Interviewer: The target is a bacterial DUF3892 domain-containing protein: MKATKIKMKPGCGTSNNLLEIDSIYLTGCTEDGFYKKSSVHDYVKANPKSIQVNISPYPYLIDAISTNGEKYVKSSSNNTTNDNLLNLPRE

The starting binder is a nanobody, numbered sequentially along its chain: QVQLQESGGGLVQPGGSLRLSCAASGFTSNNATMSWVRQAPGEGREWVSYIFVSSGDTYYARSVKGRFTIARDNVKNTLYLLMDSLKSDDTAVYYCARADQITLGRKDYDHWGQGTQVTVSS

A model of the two together, with the target as the first chain:
Amino acid sequence: MKATKIKMKPGCGTSNNLLEIDSIYLTGCTEDGFYKKSSVHDYVKANPKSIQVNISPYPYLIDAISTNGEKYVKSSSNNTTNDNLLNLPRE
Amino acid sequence: QVQLQESGGGLVQPGGSLRLSCAASGFTSNNATMSWVRQAPGEGREWVSYIFVSSGDTYYARSVKGRFTIARDNVKNTLYLLMDSLKSDDTAVYYCARADQITLGRKDYDHWGQGTQVTVSS
């Protein structure tokens, strides 16, 4: 499966904060579409290396939890400031 | 020991409302997806809605979006389908189903209830 677009939380359209992603568009699943980041988090936690960001070098999504307990995903364990997930086209 | 049991089906007029219930027992994991699936006479099974047990995130078929609501009561371990603005095309046997994994979209389910009949009279 590939992540191809993101939807940011209301008022956050220009944010570079992973926690301000609302939903992620996935292709190659049973039904392509936008999934809540918490749904994507739970899927990736149960199925490691199942979803790639559709920007070279096509990193895998990784499950993560914020200090406040908010479920999210990232595409690098080592570099959250240049995460390819945030560079996807936004709706 | 794993059981799903639907209830709440019946006869209803077009435009009416109905609430289906599915009692779930014998399950120990929240790594699951629960769904309502329906089958009209002479038709294949059609998924209606599903919910991620762990996150509570919900998803709907286009044909029911805005009219049906899936909900889960964690205390009672009960799945609900609230059906509003019912149409004759909604006439079907409605099944409660569970996948013992988190799924993205429509998937084969590991456990099925016996079904409850919903009939929308014309």
């Amino acid at each position: 499966m590939k992540a191809t677009k993101i939807k940011m939380k209301p008022g956050c359209g220009t944010s570079n904060n992973l926690l301000e992603i609302d939903s992620i568009y996935l292709t190659g699943c049973t039904e392509d579409g936008f999934y809540k980041k918490s749904s994507v988090h739970d899927y990736v936690k149960a199925n490691p290396k199942s979803i790639q960001v559709n920007i070279s070098p096509y990193p895998y999504l990784i499950d993560a939890i914020s200090t406040n307990g908010e479920k999210y995903v990232k595409s690098s364990s080592n570099n959250t400031t240049n995460d390819n997930l945030l560079n996807l086209p936004r709706e | 020991q794993v059981q799903l049991q639907e209830s709440g089906g019946g006869l209803v007029q077009p435009g009416g409302s109905l609430r289906l219930s599915c009692a779930a027992s014998g399950f120990t994991s929240n790594n699951a997806t629960m769904s309502w699936v329906r089958q009209a006479p002479g038709e294949g099974r059609e998924w209606v809605s599903y919910i991620f047990v762990s996150s509570g995130d919900t998803y709907y078929a286009r044909s029911v979006k805005g009219r049906f609501t899936i909900a889960r009561d964690n205390v009672k371990n009960t799945l609900y389908l609230l059906m509003d603005s019912l149409k004759s095309d909604d006439t079907a046997v409605y099944y409660c189903a569970r996948a013992d994994q988190i799924t993205l979209g429509r998937k084969d389910y590991d456990h099925w209830g016996q079904g409850t009949q919903v009939t929308v009279s014309s």

Designer: All structures and binding effects here are computed predictions rather than laboratory measurements.

Interviewer: Does putting glutamine in place of the binder's Ser55 and tryptophan in place of Gly105 reduce affinity?

Designer: Yes, predicted affinity falls sharply. Ser55 originally rests against target Ser38, and Gly105 grazes target Thr30, Glu31 and Tyr35. The variant has no reliable pose, so crowding by the larger side chains is only a guess.

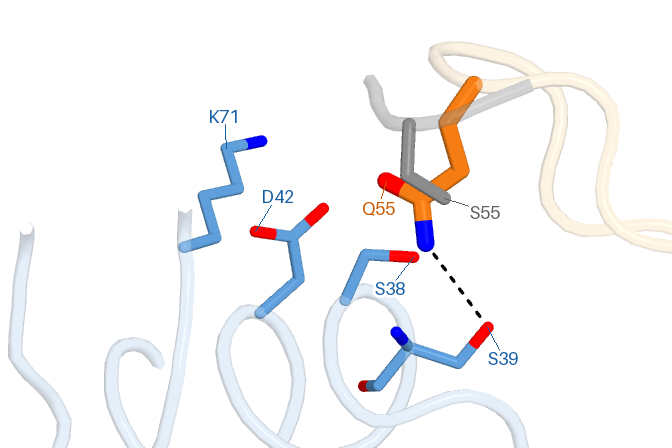
Glutamine in place of Ser55 near target Ser38 and Asp42, with the old side chain gray, the new orange and target residues blue. Each close-up shows one of several predicted models, with close polar atoms joined by dashes; the text follows the consensus of the predictions, so the two can differ.

Interviewer: With serine in place of Asn30, valine in place of Ile102 and phenylalanine in place of Leu104, is binding stronger or weaker?

Designer: Weaker, by prediction. Phenylalanine keeps leucine's contacts with target Met1, Tyr35 and Tyr43 and adds Leu26, Cys29 and Ser39. But valine loses target Asp42, binder Ser55 leaves target Ser38, and binder Arg106 loses its salt bridge to target Glu31. Binder position 30 makes no steady contact either way.

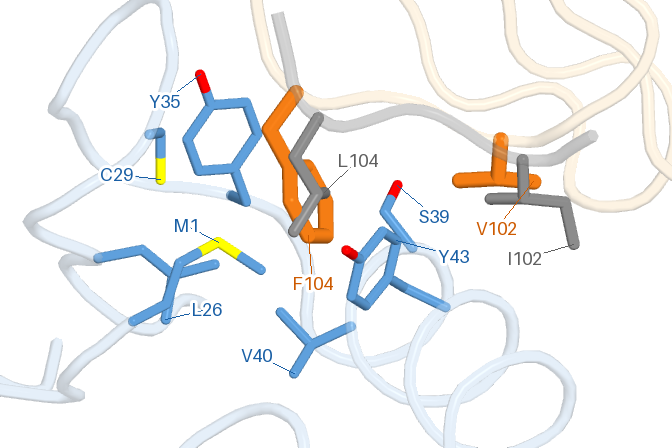
Phenylalanine in place of Leu104 and valine in place of Ile102, near target Tyr35 and Tyr43.

Interviewer: Do prolines in place of Ser54 and Gly105, with threonine in place of Leu104, sacrifice binding strength?

Designer: Yes, much of the predicted strength goes, and no dependable pose emerges. Proline lacks the hydroxyl Ser54 offers target Asp42 and restricts the backbone, while threonine offers less hydrophobic surface. Any of these could contribute.

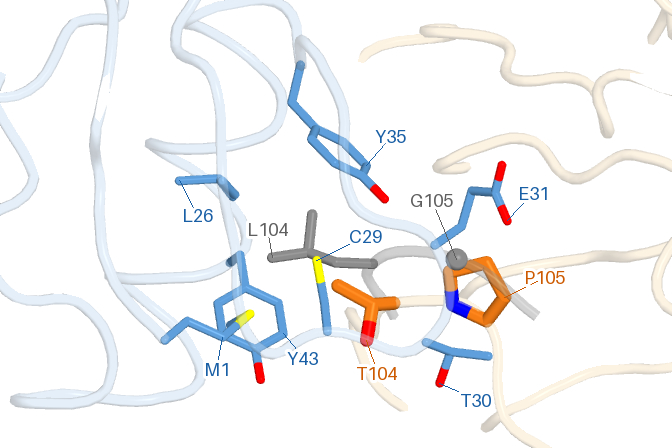
Threonine in place of Leu104 and proline in place of Gly105, near target Thr30 and Tyr35.

Interviewer: Does arginine in place of Ser54, with lysine in place of Arg106, improve or spoil binding?

Designer: It spoils predicted binding badly, leaving the pose uncertain. Lysine keeps the charge that pairs with target Glu31, but its geometry differs, and arginine may be too large for serine's spot.

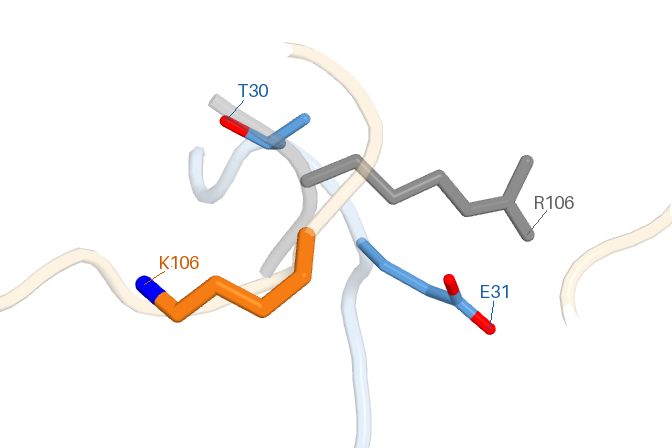
Lysine in place of Arg106, beside target Thr30 and Glu31.

Interviewer: Which way does binding move with proline in place of Ile102 and threonine in place of Leu104?

Designer: It stays about flat in the prediction, so the starting design remains the incumbent. Proline trades target Tyr43 for Ala46. Threonine loses target Met1 but touches Cys29, and its backbone hydrogen-bonds to target Glu31 and Tyr35. Binder Tyr50 also bonds to that tyrosine. Gains and losses seem to cancel.

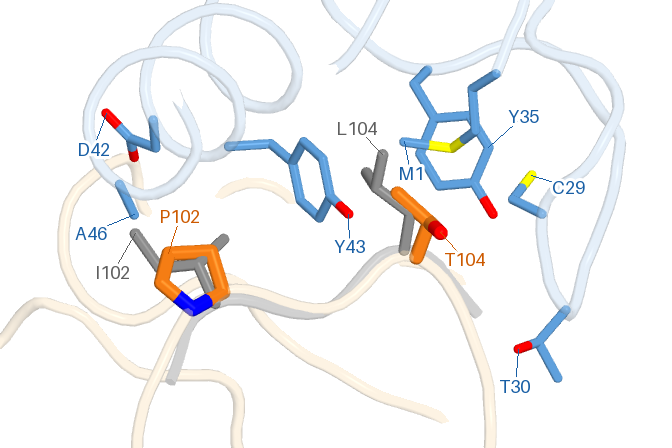
Threonine in place of Leu104 and proline in place of Ile102, near target Tyr35, Tyr43 and Ala46.

Interviewer: Where does a variant with alanine in place of Tyr59, glutamine in place of Ile102 and tyrosine in place of Leu104 stand against the incumbent?

Designer: Far behind in predicted binding, with no settled pose. Alanine removes a ring that lies against target Tyr35 and a hydroxyl that bonds to target Ser39 and the Lys36 backbone. The other substitutions add polarity beside target Tyr43 and may share the blame.

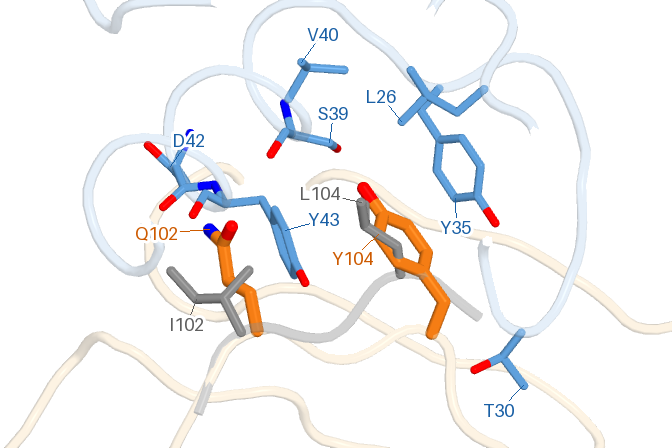
Tyrosine in place of Leu104 and glutamine in place of Ile102, overlaid on the earlier pose near target Tyr35 and Tyr43.

Interviewer: Is affinity reduced by phenylalanine in place of Tyr59, aspartate in place of Leu104 and leucine in place of Arg106?

Designer: Yes, computed affinity drops steeply, and the binder cannot be placed reliably. Tyr59's hydroxyl and the charge facing target Glu31 both vanish, while aspartate would probably be costly to bury in leucine's hydrophobic surroundings.

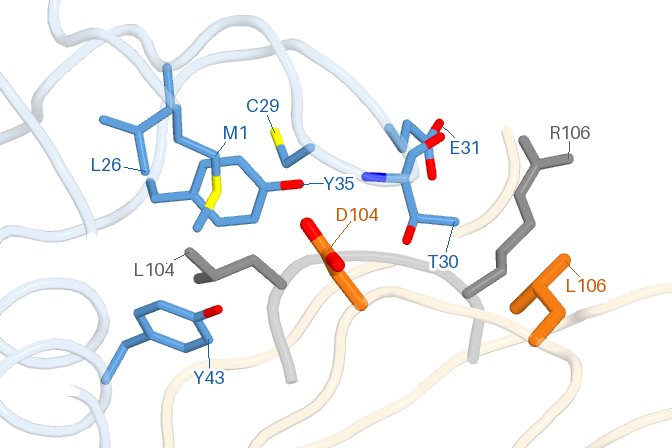
Aspartate in place of Leu104 and leucine in place of Arg106, overlaid on the earlier pose near target Glu31 and Tyr35.

Interviewer: Stronger or weaker with serine in place of Ala99, leucine in place of Ile102 and proline in place of Gly105?

Designer: Predicted binding is weaker, with no trustworthy pose to explain it. Ala99 has no steady target contact to lose. Leucine may fit target Asp42 and Tyr43 differently, or proline may distort CDR3.

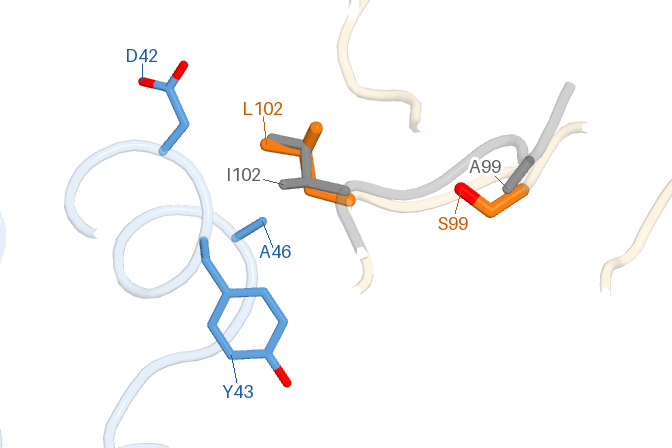
Leucine in place of Ile102 and serine in place of Ala99, with target Asp42, Tyr43 and Ala46.

Interviewer: Is strength sacrificed with leucine in place of Phe52, aspartate in place of Ser54 and phenylalanine in place of Tyr59?

Designer: Yes, heavily, in the prediction, and the pose is unresolved. Target Ser39 loses two partners, the binder's Phe52 ring and Tyr59 hydroxyl. The new aspartate could also repel target Asp42.

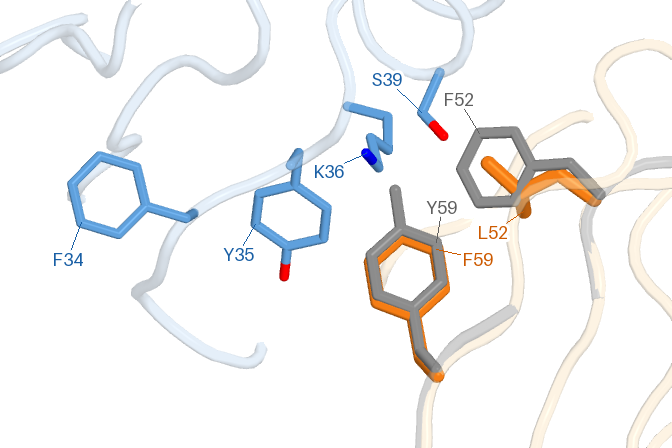
Phenylalanine in place of Tyr59 and leucine in place of Phe52, overlaid on the earlier pose near target Tyr35 and Ser39.

Interviewer: Does tryptophan in place of Tyr59, with asparagine in place of Gly105, tend to help or spoil binding?

Designer: It tends to spoil modelled binding, and no clear pose remains. Tryptophan is aromatic but probably cannot reproduce tyrosine's hydrogen bonds to target Lys36 and Ser39, though this trial doesn't separate the substitutions.

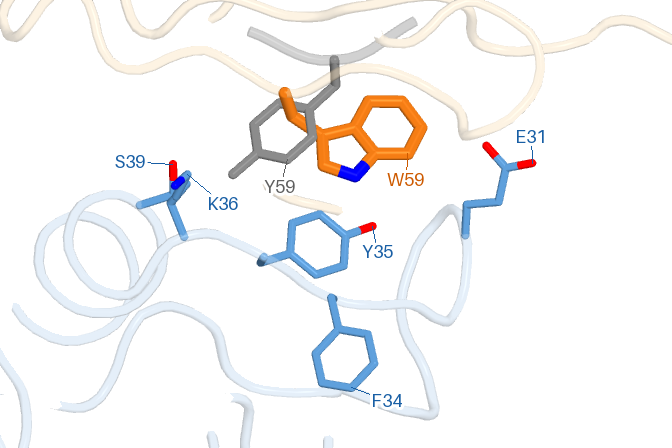
Tryptophan in place of Tyr59, near target Tyr35, Lys36 and Ser39.

Interviewer: Where does binding go with lysines in place of Asp57 and Tyr59, and aspartate in place of Leu104?

Designer: Far downward, by prediction, without a credible pose. Asp57 normally hydrogen-bonds to target Ser38 and Ser39. The lysines would likely disrupt that network and put positive charge near target Lys36, while aspartate again replaces a hydrophobic contact.

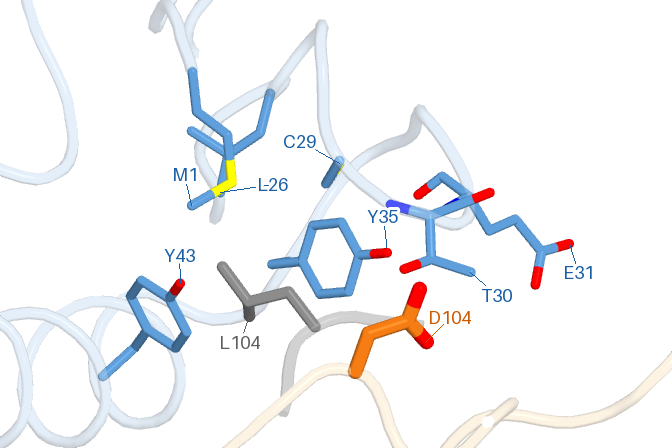
Aspartate in place of Leu104, overlaid on the earlier pose near target Met1, Tyr35 and Tyr43.

Interviewer: How does proline in place of Gln101, with valine in place of Ile102 and phenylalanine in place of Leu104, compare with the incumbent?

Designer: It is far ahead in predicted binding, and all three carry forward. Proline meets target Ala46, where glutamine had no steady contact. Valine keeps target Tyr43, and phenylalanine extends leucine's contacts to target Leu26, Ser39 and Val40. Binder Asn31 and Ser55 gain hydrogen bonds to target Asp42, while binder Ser54 switches to target Lys71.

The same valine and phenylalanine lost earlier alongside serine in place of Asn30. Proline may shape the loop to suit them, but keeping Asn30 could also matter.

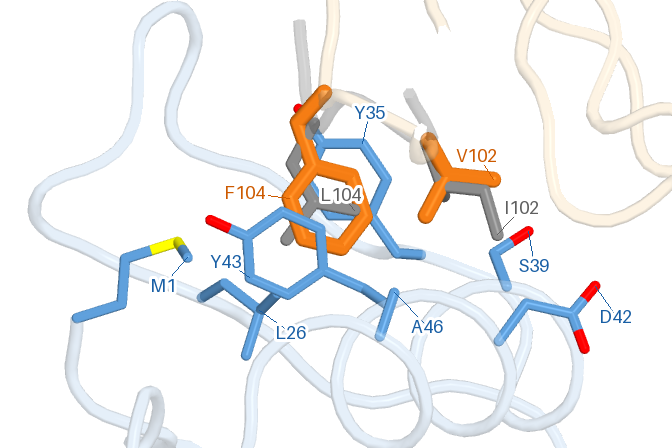
Phenylalanine in place of Leu104 and valine in place of Ile102, near target Leu26, Tyr35 and Tyr43.

Interviewer: On this new incumbent, do tryptophan in place of Phe52 and arginine in place of Ser55 reduce affinity?

Designer: Yes, expected affinity falls greatly, and placement becomes uncertain. Phe52 lies against target Ser39 and Ser55 bonds to target Asp42, so larger residues may crowd that helix.

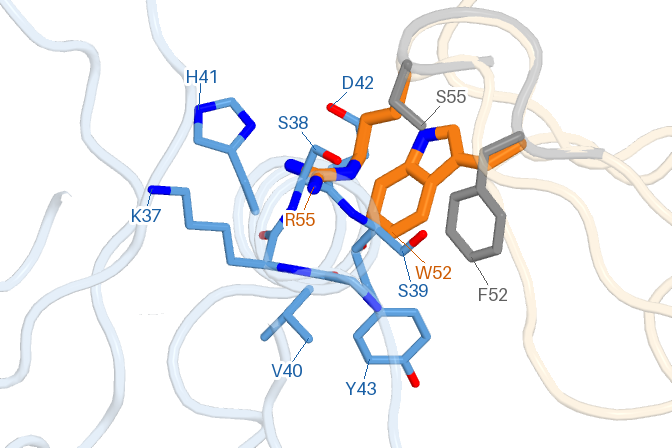
Arginine in place of Ser55 and tryptophan in place of Phe52, overlaid on the earlier pose near target Ser38, Ser39 and Asp42.

Interviewer: Is binding stronger or weaker with threonine in place of Ser55 and tyrosine in place of Lys107?

Designer: Much weaker, as modelled, with no firm pose. Threonine keeps a hydroxyl, but its methyl may fit poorly beside target Ser38. Tyrosine may disturb the contact Lys107 makes with target Thr30.

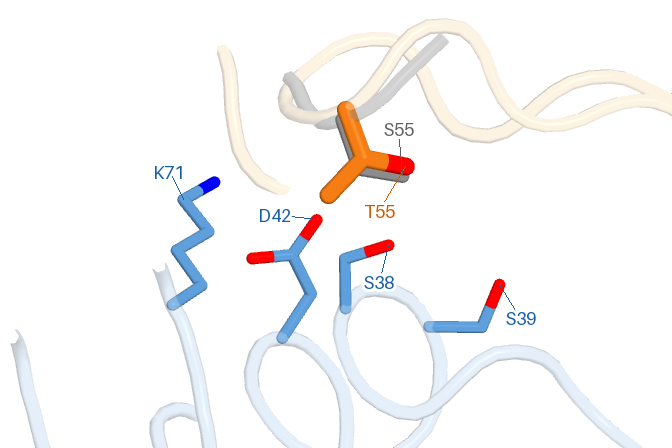
Threonine in place of Ser55, overlaid on the earlier pose near target Ser38 and Asp42.

Interviewer: Do alanine in place of Thr58 and asparagine in place of Gly105 sacrifice strength?

Designer: No, predicted strength improves, and both join the incumbent. Position 58 has no steady contact before or after, and asparagine only brushes target Gly28, Cys29, Thr30 and Tyr43. The gain may be indirect: binder Phe104 now hydrogen-bonds through its backbone to target Thr30, and Val102 reaches target Asp42, although binder Asn31 and Ser55 lose bonds to that aspartate. Neither substitution can take sole credit.

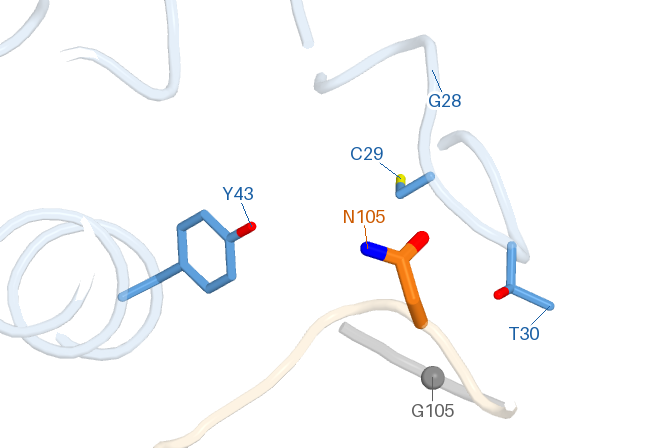
Asparagine in place of Gly105 near target Gly28, Cys29 and Thr30, with the old binder overlaid on the new pose.

Interviewer: Is binding improved or spoiled by valine in place of Ser55, glutamine in place of Tyr59 and tyrosine in place of Phe104?

Designer: Severely spoiled, in the prediction, with the pose in doubt. Ser55 now only skims the target, so likelier causes are losing Tyr59's contacts or pushing a hydroxyl toward target Leu26 and Val40.

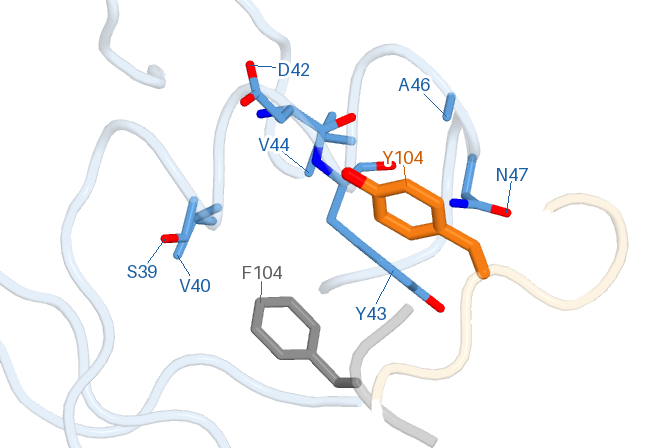
Tyrosine in place of Phe104, overlaid on the earlier pose near target Val40 and Tyr43.

Interviewer: Which direction does binding take with glutamate in place of Phe52 and asparagine in place of Val102?

Designer: Sharply downward, as computed, and no convincing pose forms. Both put polar groups where nonpolar ones rested on target Ser39, Asp42 and Tyr43, plausibly weakening the packing along that helix.

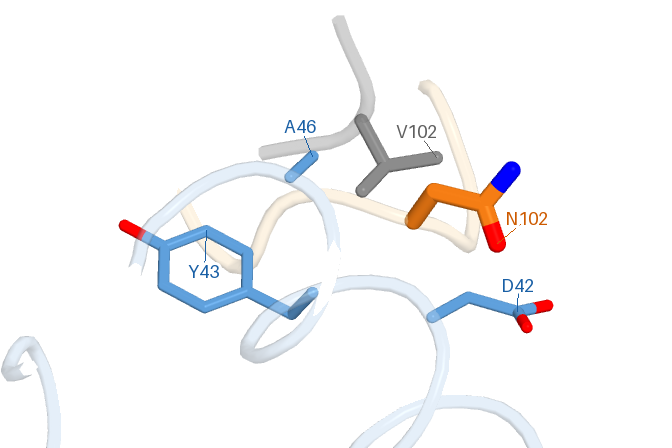
Asparagine in place of Val102, near target Asp42, Tyr43 and Ala46.

Interviewer: Where do isoleucine in place of Val102, glycine in place of Asn105 and aspartate in place of Lys107 leave the design?

Designer: Far behind the incumbent in predicted binding. The pose shifts, taking residue 102 from the target's helix to its strand at Phe34 through Lys36. Binder Pro101 loses target Ala46, and Phe104 loses its bonds to target Thr30. Glycine makes no steady contact, and the new aspartate lands near target Asp42, where repulsion is likely.

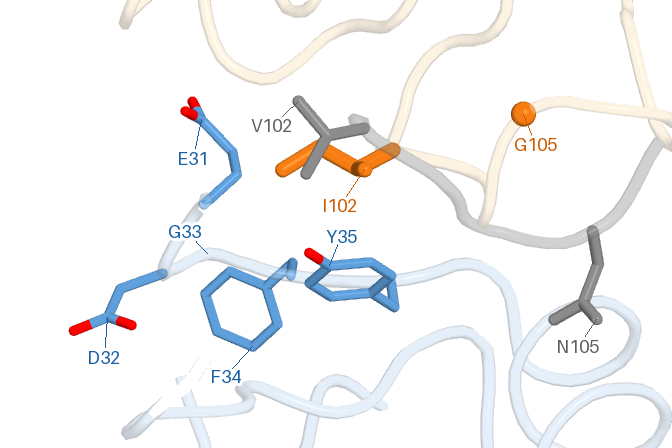
Isoleucine in place of Val102 and glycine in place of Asn105, with target Phe34 and Tyr35 and the old binder overlaid on the new pose.

Interviewer: Do histidines in place of Ser54 and Asp57, with tyrosine in place of Phe104, lower affinity?

Designer: Yes, predicted affinity is far lower, with no reliable pose. The histidines may break hydrogen bonds to target Lys71, Ser38 and Ser39, and tyrosine again brings a hydroxyl to a largely hydrophobic site.

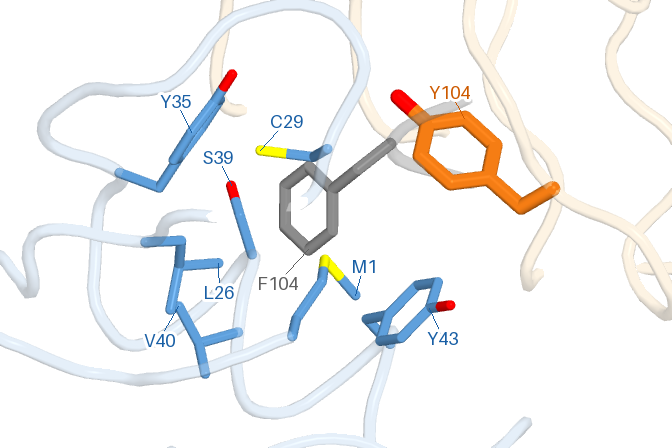
Tyrosine in place of Phe104, overlaid on the earlier pose near target Leu26, Tyr35 and Val40.

Interviewer: Which design is best overall?

Designer: The one carrying Ala58, Pro101, Val102, Phe104 and Asn105. It has a confidently modelled interface and far better predicted binding than the start: QVQLQESGGGLVQPGGSLRLSCAASGFTSNNATMSWVRQAPGEGREWVSYIFVSSGDAYYARSVKGRFTIARDNVKNTLYLLMDSLKSDDTAVYYCARADPVTFNRKDYDHWGQGTQVTVSS

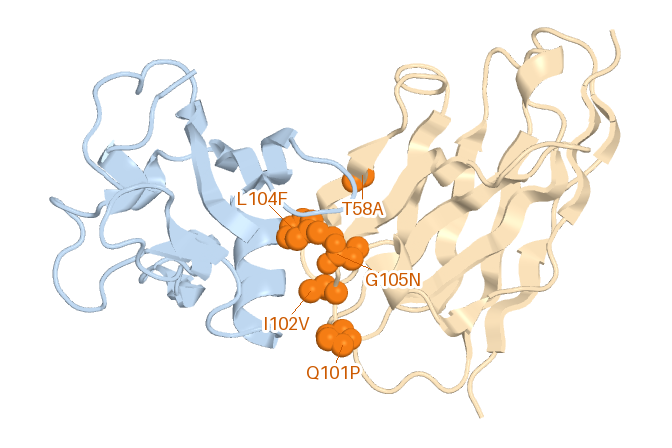
The final complex, with the target pale blue, the binder pale orange and side chains that differ from the start as orange spheres.

Interviewer: What does this target want from a binder?

Designer: In CDR3, the predictions favor phenylalanine at 104 among target Met1, Leu26, Tyr35, Val40 and Tyr43, supported by compact, nonpolar Pro101 and Val102 against the helix. Binder Arg106 supplies a positive charge for target Glu31, and Asn105 accompanies the loop's added backbone bonds to target Thr30.

In CDR2, they favor keeping Phe52's ring, Asp57's carboxylate and Tyr59's ring and hydroxyl around target Ser39, with small serines at 54 and 55, the first bonding to target Lys71.

They disfavor designs that enlarge those serines, replace Tyr59, make position 102 polar, or put aspartate or tyrosine at 104. Because every trial combines substitutions, each single-position preference remains an inference.